Q: The target is a metalloregulator of the ArsR/SmtB transcription factor family, from Pseudomonadota.

Target sequence: MDRVVFFKCLADATRLRILNLLLCKGELCVCDLMTATQESQPKISRHLALLRTHQILLDERRGQWVYYRLNPDLPPWAELILAQLKPSQDALSTDDLARLDNTCSVNC

Starting binder: HLSPKEIEELEIADSFSYVMAYVYALKQKAKGKIVSEAEFEKKKEELKQLAKDVYENGGSLLDAINASRKFVQ

Folding the sequences together gives this model.
């Protein structure tokens, strides 16, 4: 993993929100991320494609839907940075998480 | 003059400082404090300078990460 590429992939507010949500939930689909962030599908899909292309995320098709998760094989220095993005469980009441939990759906 | 490696490390400092300033804002929100745009920019510049200082003293990216973790606590 190229360090410059990694930090450039993370240095975006929408991508950091996506990564925070995945750290808290494990795996999510595009519609979950749209609901949580209130961003459009084209915007979310472009960010997911960037993160997947650089192997920060993995995708898996389950029926009609594609689910995304953090790549478990990231180097230790990258995992150290990503761990900093996860708030303590007492602080999981961010607006993004609240929107997702209030409309919780696993049928993307 | 800077080597290609030193130029790369300075380019990382810009993106690194943004990411760690975002971490700072998350940690402050968990404590009940909302970080203003001005405070965010100030913290970002402090983290950028921290990373540059680490590199100029011969430190690595890991050294900059460890230093910033204490700085954003």
């Amino acid at each position: 993993m190229d360090r410059v590429v990694f930090f450039k992939c993370l240095a975006d507010a929408t991508r950091l929100r996506i990564l925070n949500l995945l750290l808290c939930k494990g795996e999510l689909c595009v519609c979950d991320l749209m609901t949580a962030t209130q961003e459009s599908q084209p915007k979310i899909s472009r960010h997911l494609a960037l993160l997947r292309t650089h192997q920060i995320l993995l995708d898996e098709r389950r029926g009609q839907w594609v689910y995304y998760r953090l790549n478990p094989d990231l180097p230790p220095w990258a995992e150290l940075i990503l761990a900093q993005l996860k708030p303590s469980q007492d602080a999981l009441s961010t607006d993004d998480l609240a929107r997702l939990d209030n409309t919780c759906s696993v049928n993307c | 003059h800077l080597s290609p490696k030193e130029i790369e490390e300075l380019e990382i400092a810009d993106s690194f400082s943004y990411v760690m300033a975002y971490v700072y804002a998350l940690k402050q929100k968990a404590k009940g404090k909302i970080v203003s745009e001005a405070e965010f920019e100030k913290k970002k510049e402090e983290l950028k300078q921290l990373a540059k200082d680490v590199y100029e003293n011969g430190g690595s990216l890991l050294d900059a990460i460890n230093a910033s973790r204490k700085f954003v606590q």

Every structure and outcome here is a computed prediction, not a measurement.

In the first round, Y18D replaces a binder tyrosine in helix 1 that rests against target A11, D12 and L16. Does it reduce binding?

A: No, predicted binding increases, and Y18D is kept. The aspartate only grazes target A11, but the binder shifts: its Y22 leaves target L85 for A11, D12 and A13, and its V23 leaves target Q84. The gain may come from this repositioning.

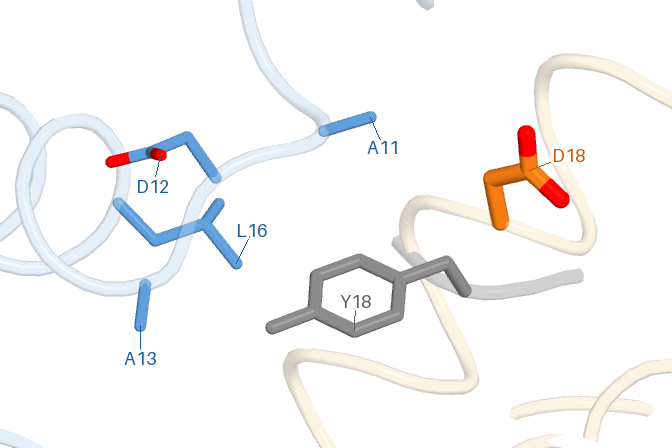
Y18D, with the old side chain gray, the new one orange, and target A11, D12, A13 and L16 blue. Only one of the repeated predictions is pictured each time, with dashes for its possible hydrogen bonds; only those that persist from model to model count as bonds in the text.

Q: Binder R69, in helix 3, lies against target Q84 and hydrogen-bonds to its backbone. Does R69M compromise recognition?

A: Yes, predicted recognition suffers badly, with no reliable pose. Methionine's side chain cannot donate that hydrogen bond, which may matter in this arrangement.

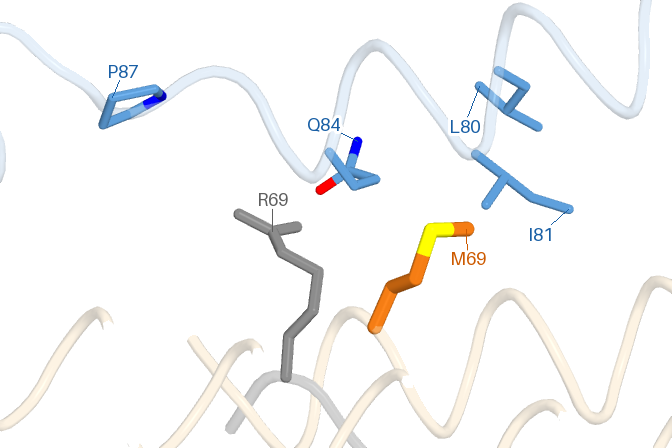
R69M near target L80, I81, Q84 and P87.

Q: Binder S15 grazes target V4 and F7, binder Y22 meets target A11, D12 and A13, and binder K27 touches target L92. Does S15D+Y22F+K27R bind more tightly than the best design so far?

A: No, it is predicted to bind far less tightly. No convincing complex forms, and the loss cannot be assigned to one replacement.

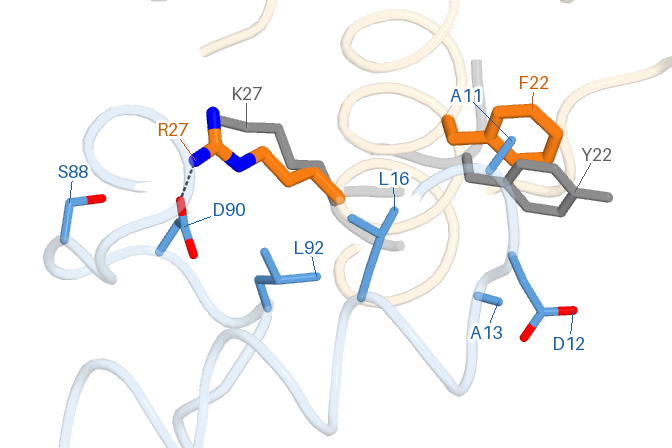
Y22F+K27R with target residues including A11, D12, A13 and L92.

Q: Does S15D alone, beside target V4 and F7, reduce binding?

A: Yes, predicted binding falls sharply, leaving no dependable pose. A charge may be hard to accommodate by those nonpolar residues as the binder now sits.

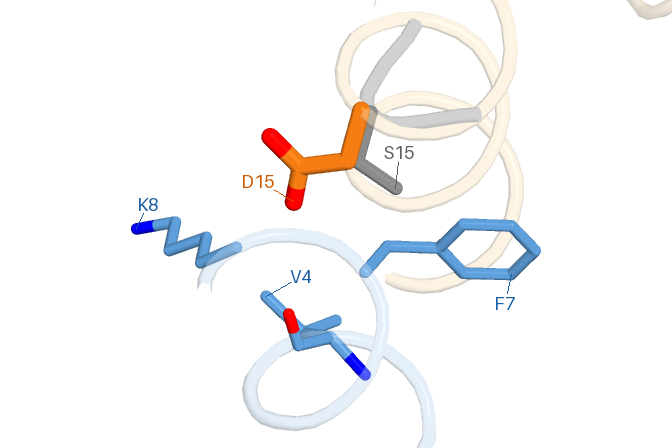
S15D near target V4, F7 and K8.

Q: Binder V19 nestles against target F7, L10 and A11. Does V19I compromise recognition?

A: Yes, severely in the model, which cannot place the binder with confidence. The site may lack room for another carbon.

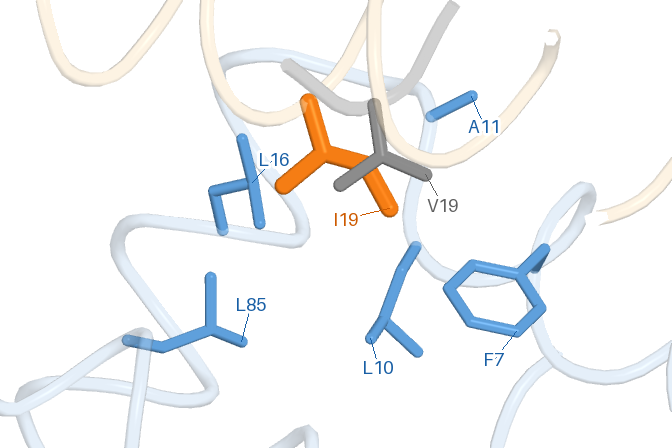
V19I among target F7, L10, A11, L16 and L85.

Q: Binder I12 contacts target R3, V4 and F7, binder A30 brushes target A91, and binder L61 meets target F7. Does I12W+A30F+L61R bind more tightly?

A: No, far weaker binding is expected, without a settled pose. Added bulk or a charge beside target F7 could be responsible, but these effects are not separated.

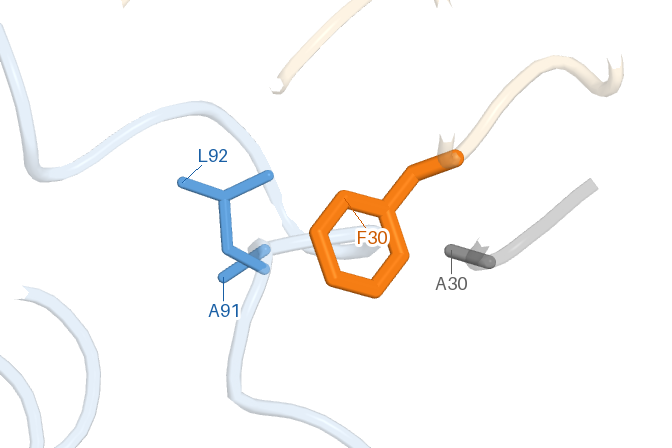
A30F beside target A91 and L92.

Q: Binder L26 reaches target A13, L16, R17 and L92. Does L26V reduce binding?

A: Yes, computed binding drops steeply, and the placement becomes uncertain. Valine is shorter and less suited to a helix, so it may fail to span this patch.

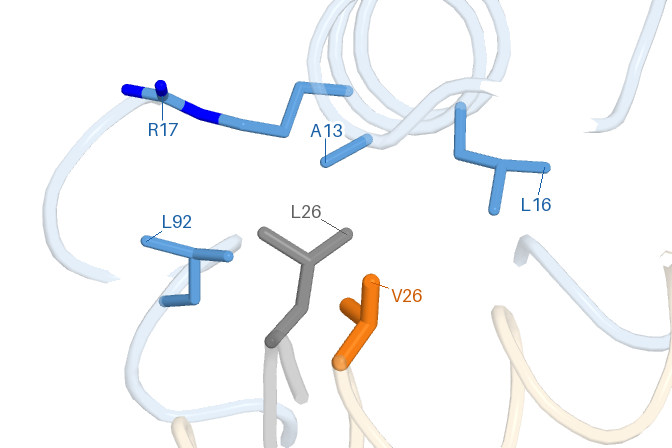
L26V with target A13, L16, R17 and L92.

Q: Binder L62, in helix 3, has no consistent target contact. Does L62Q compromise recognition?

A: Yes, predicted recognition is much poorer. The glutamine skims target L80, and binder L26 loses target R17. These small changes hardly explain so large a loss.

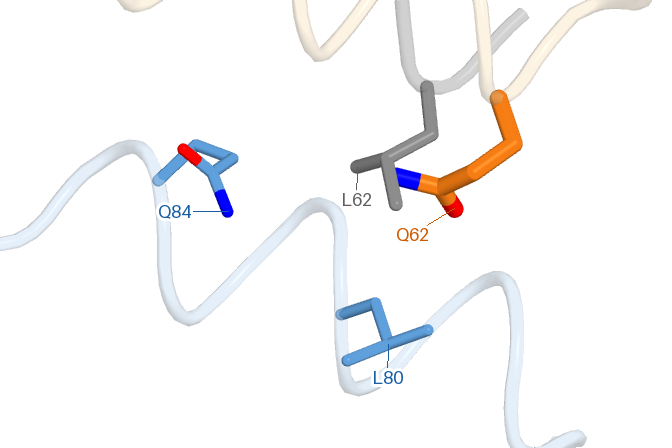
L62Q near target L80 and Q84.

Q: Does L62M, replacing that same leucine, give tighter binding?

A: No, predicted binding is about as tight, so leucine stays. Methionine reaches target Q84, while binder L61 loses target F7. The two replacements together suggest that position 62 prefers a nonpolar side chain.

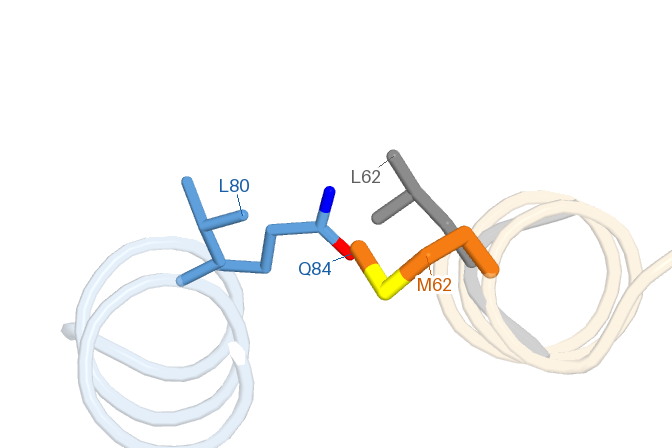
L62M near target L80 and Q84.

Q: R69I removes the binder arginine that bonds to the backbone of target Q84. Does it reduce binding?

A: Yes, greatly by prediction, and no trustworthy pose emerges. As with methionine, the missing hydrogen bond is a plausible cause.

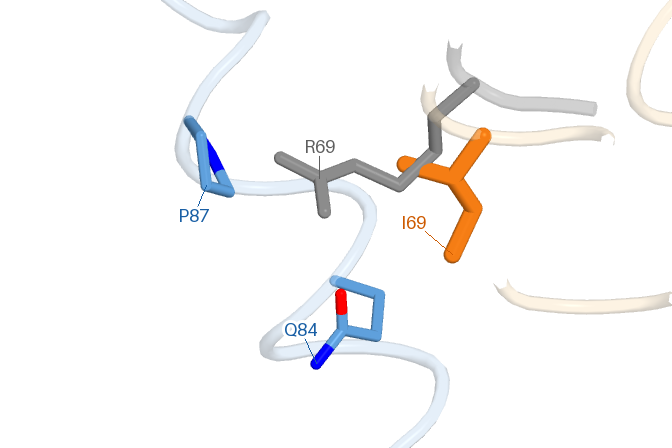
R69I laid onto the earlier pose, beside target Q84 and P87.

Q: Binder A30 lightly touches target A91. Does A30V compromise recognition?

A: Yes, modelled recognition is far worse, with no clear docking. Branched valine may crowd this spot or strain the helix; the faint contact alone does not explain it.

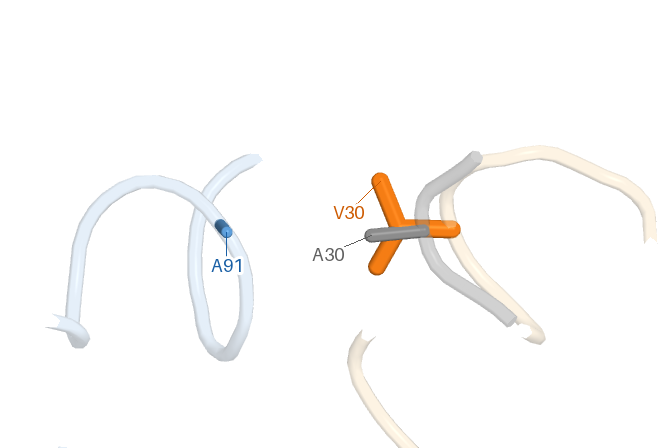
A30V laid onto the earlier pose, beside target A91.

Q: S15D+Y22F+R69I changes the binder's serine near target V4 and F7, its tyrosine on target A11, D12 and A13, and its arginine at target Q84. Does it bind more tightly than the best design so far?

A: Yes, far more tightly in the prediction, and all three replacements join Y18D. The binder shifts again. Its D15 forms a salt bridge with target K8 and touches F7 and A11. Binder F22 settles against target L16, R17 and L85, and binder I69 and V23 meet target Q84. Binder L26 trades target L16 and R17 for N20 and L85, while binder V19 loses target F7.

S15D and R69I each do harm alone, and Y22F has no separate test, so none earns sole credit. Together they probably favor an arrangement in which the charge finds a partner and the nonpolar side chains fit.

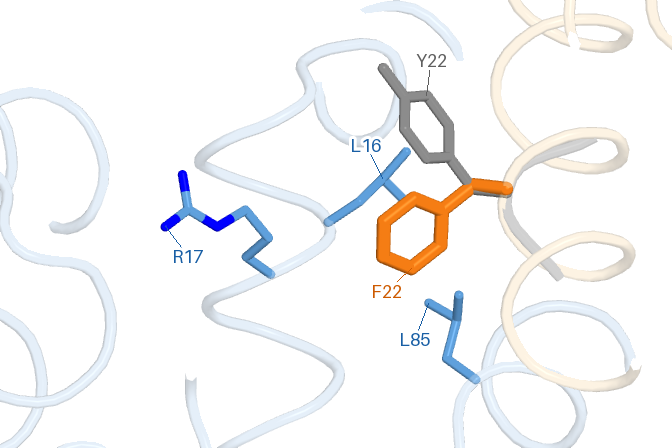
Y22F with target L16, R17 and L85, the old binder laid onto the new pose.

Q: Binder V19 now sits against target L10, A11 and L16. Does V19I reduce binding here?

A: Yes, predicted binding again falls heavily, with no credible pose. Losing in both arrangements supports the idea of a snug, valine-sized space.

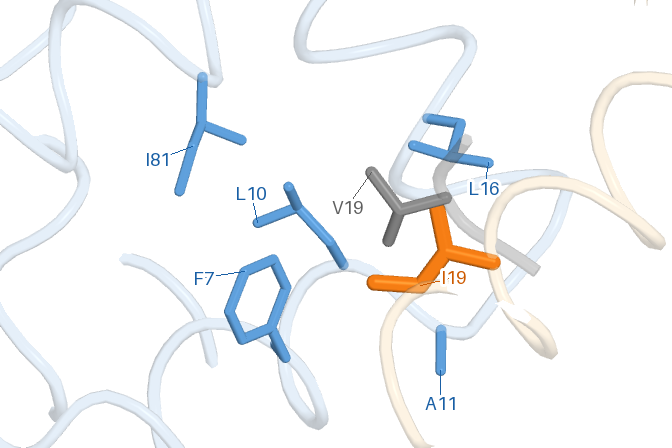
V19I among target F7, L10, A11, L16 and I81.

Q: Binder I7, early in helix 1, makes no lasting target contact. Does I7R compromise recognition?

A: Yes, computed recognition is much worse, and the pose is unresolved. The contacts offer no explanation.

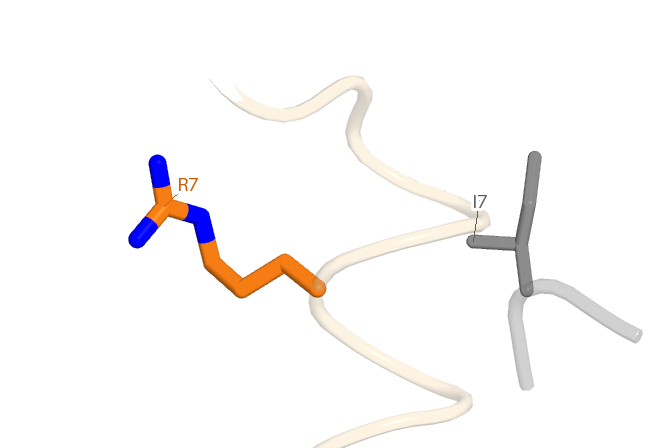
I7R laid onto the earlier pose, with no target residue close enough to draw.

Q: Binder E8 forms a salt bridge with target R3. Does the E8M variant bind more tightly?

A: No, much less tightly according to the model, which finds no secure placement. Neutral methionine cannot keep the charge pair, which probably anchors this end of the helix.

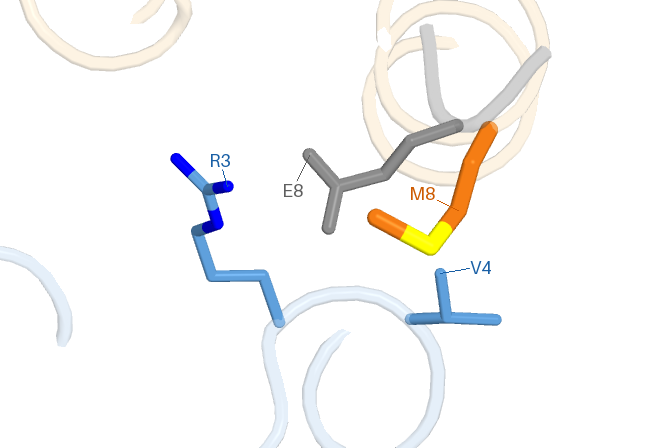
E8M laid onto the earlier pose, near target R3 and V4.

Q: Binder D18 only brushes target A11 and L16. Does D18Y, restoring the starting residue, reduce binding?

A: No, predicted binding increases, and the tyrosine is kept. It covers target A11, D12 and L16 and hydrogen-bonds to the backbone of target A13. That bond is absent from the starting design, which may explain why tyrosine is favored only in the new arrangement.

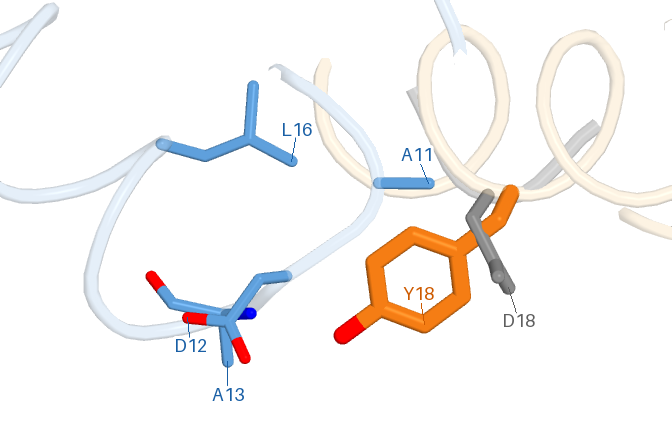
D18Y with target A11, D12, A13 and L16.

Q: Binder I69 leans on target L80 and Q84. Does I69Q compromise recognition?

A: Yes, predicted recognition deteriorates greatly, although the glutamine hydrogen-bonds to target Q84 and binder E11 trades target V4 for a salt bridge with K8. Binder K27 loses its hydrogen bond to target Q84, binder I65 loses target W77, and binder E8 meets target V4 but nears the like-charged D2. The new polar contacts apparently cannot repay the lost packing.

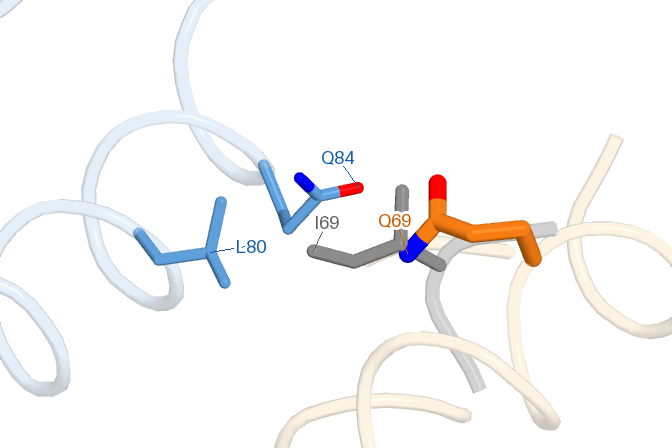
I69Q beside target L80 and Q84.

Q: Which design is best overall?

A: The one carrying S15D+Y22F+R69I, with tyrosine back at position 18. It is predicted to bind far better than the start.

Final binder: HLSPKEIEELEIADDFSYVMAFVYALKQKAKGKIVSEAEFEKKKEELKQLAKDVYENGGSLLDAINASIKFVQ

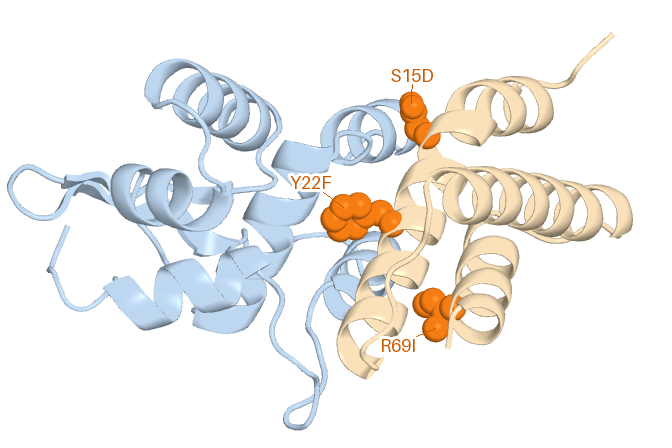
The final complex, target pale blue and binder pale orange, with side chains that differ from the start as orange spheres.

Q: What does this target want from a binder?

A: The predictions favor a nonpolar face on helix 1, with binder I12 and F16 against target F7, a compact valine at 19 against target L10 and A11, and binder F22 and L26 against target L85. Acidic residues at binder positions 8 and 15 pair with target R3 and K8, while binder Y18 bonds to the backbone of target A13. On helix 3, they favor hydrophobic side chains: binder L61 by target F7, and binder I65 and I69 by target L80.

They disfavor enlarging binder V19 and, in the poses tested, valine at 26 or 30, glutamine at 62 or 69, arginine at 7 and loss of the acid at 8. Binder positions 15, 18, 22 and 69 are best judged together, since a replacement that lowers predicted binding in one setting can belong to the best design in another.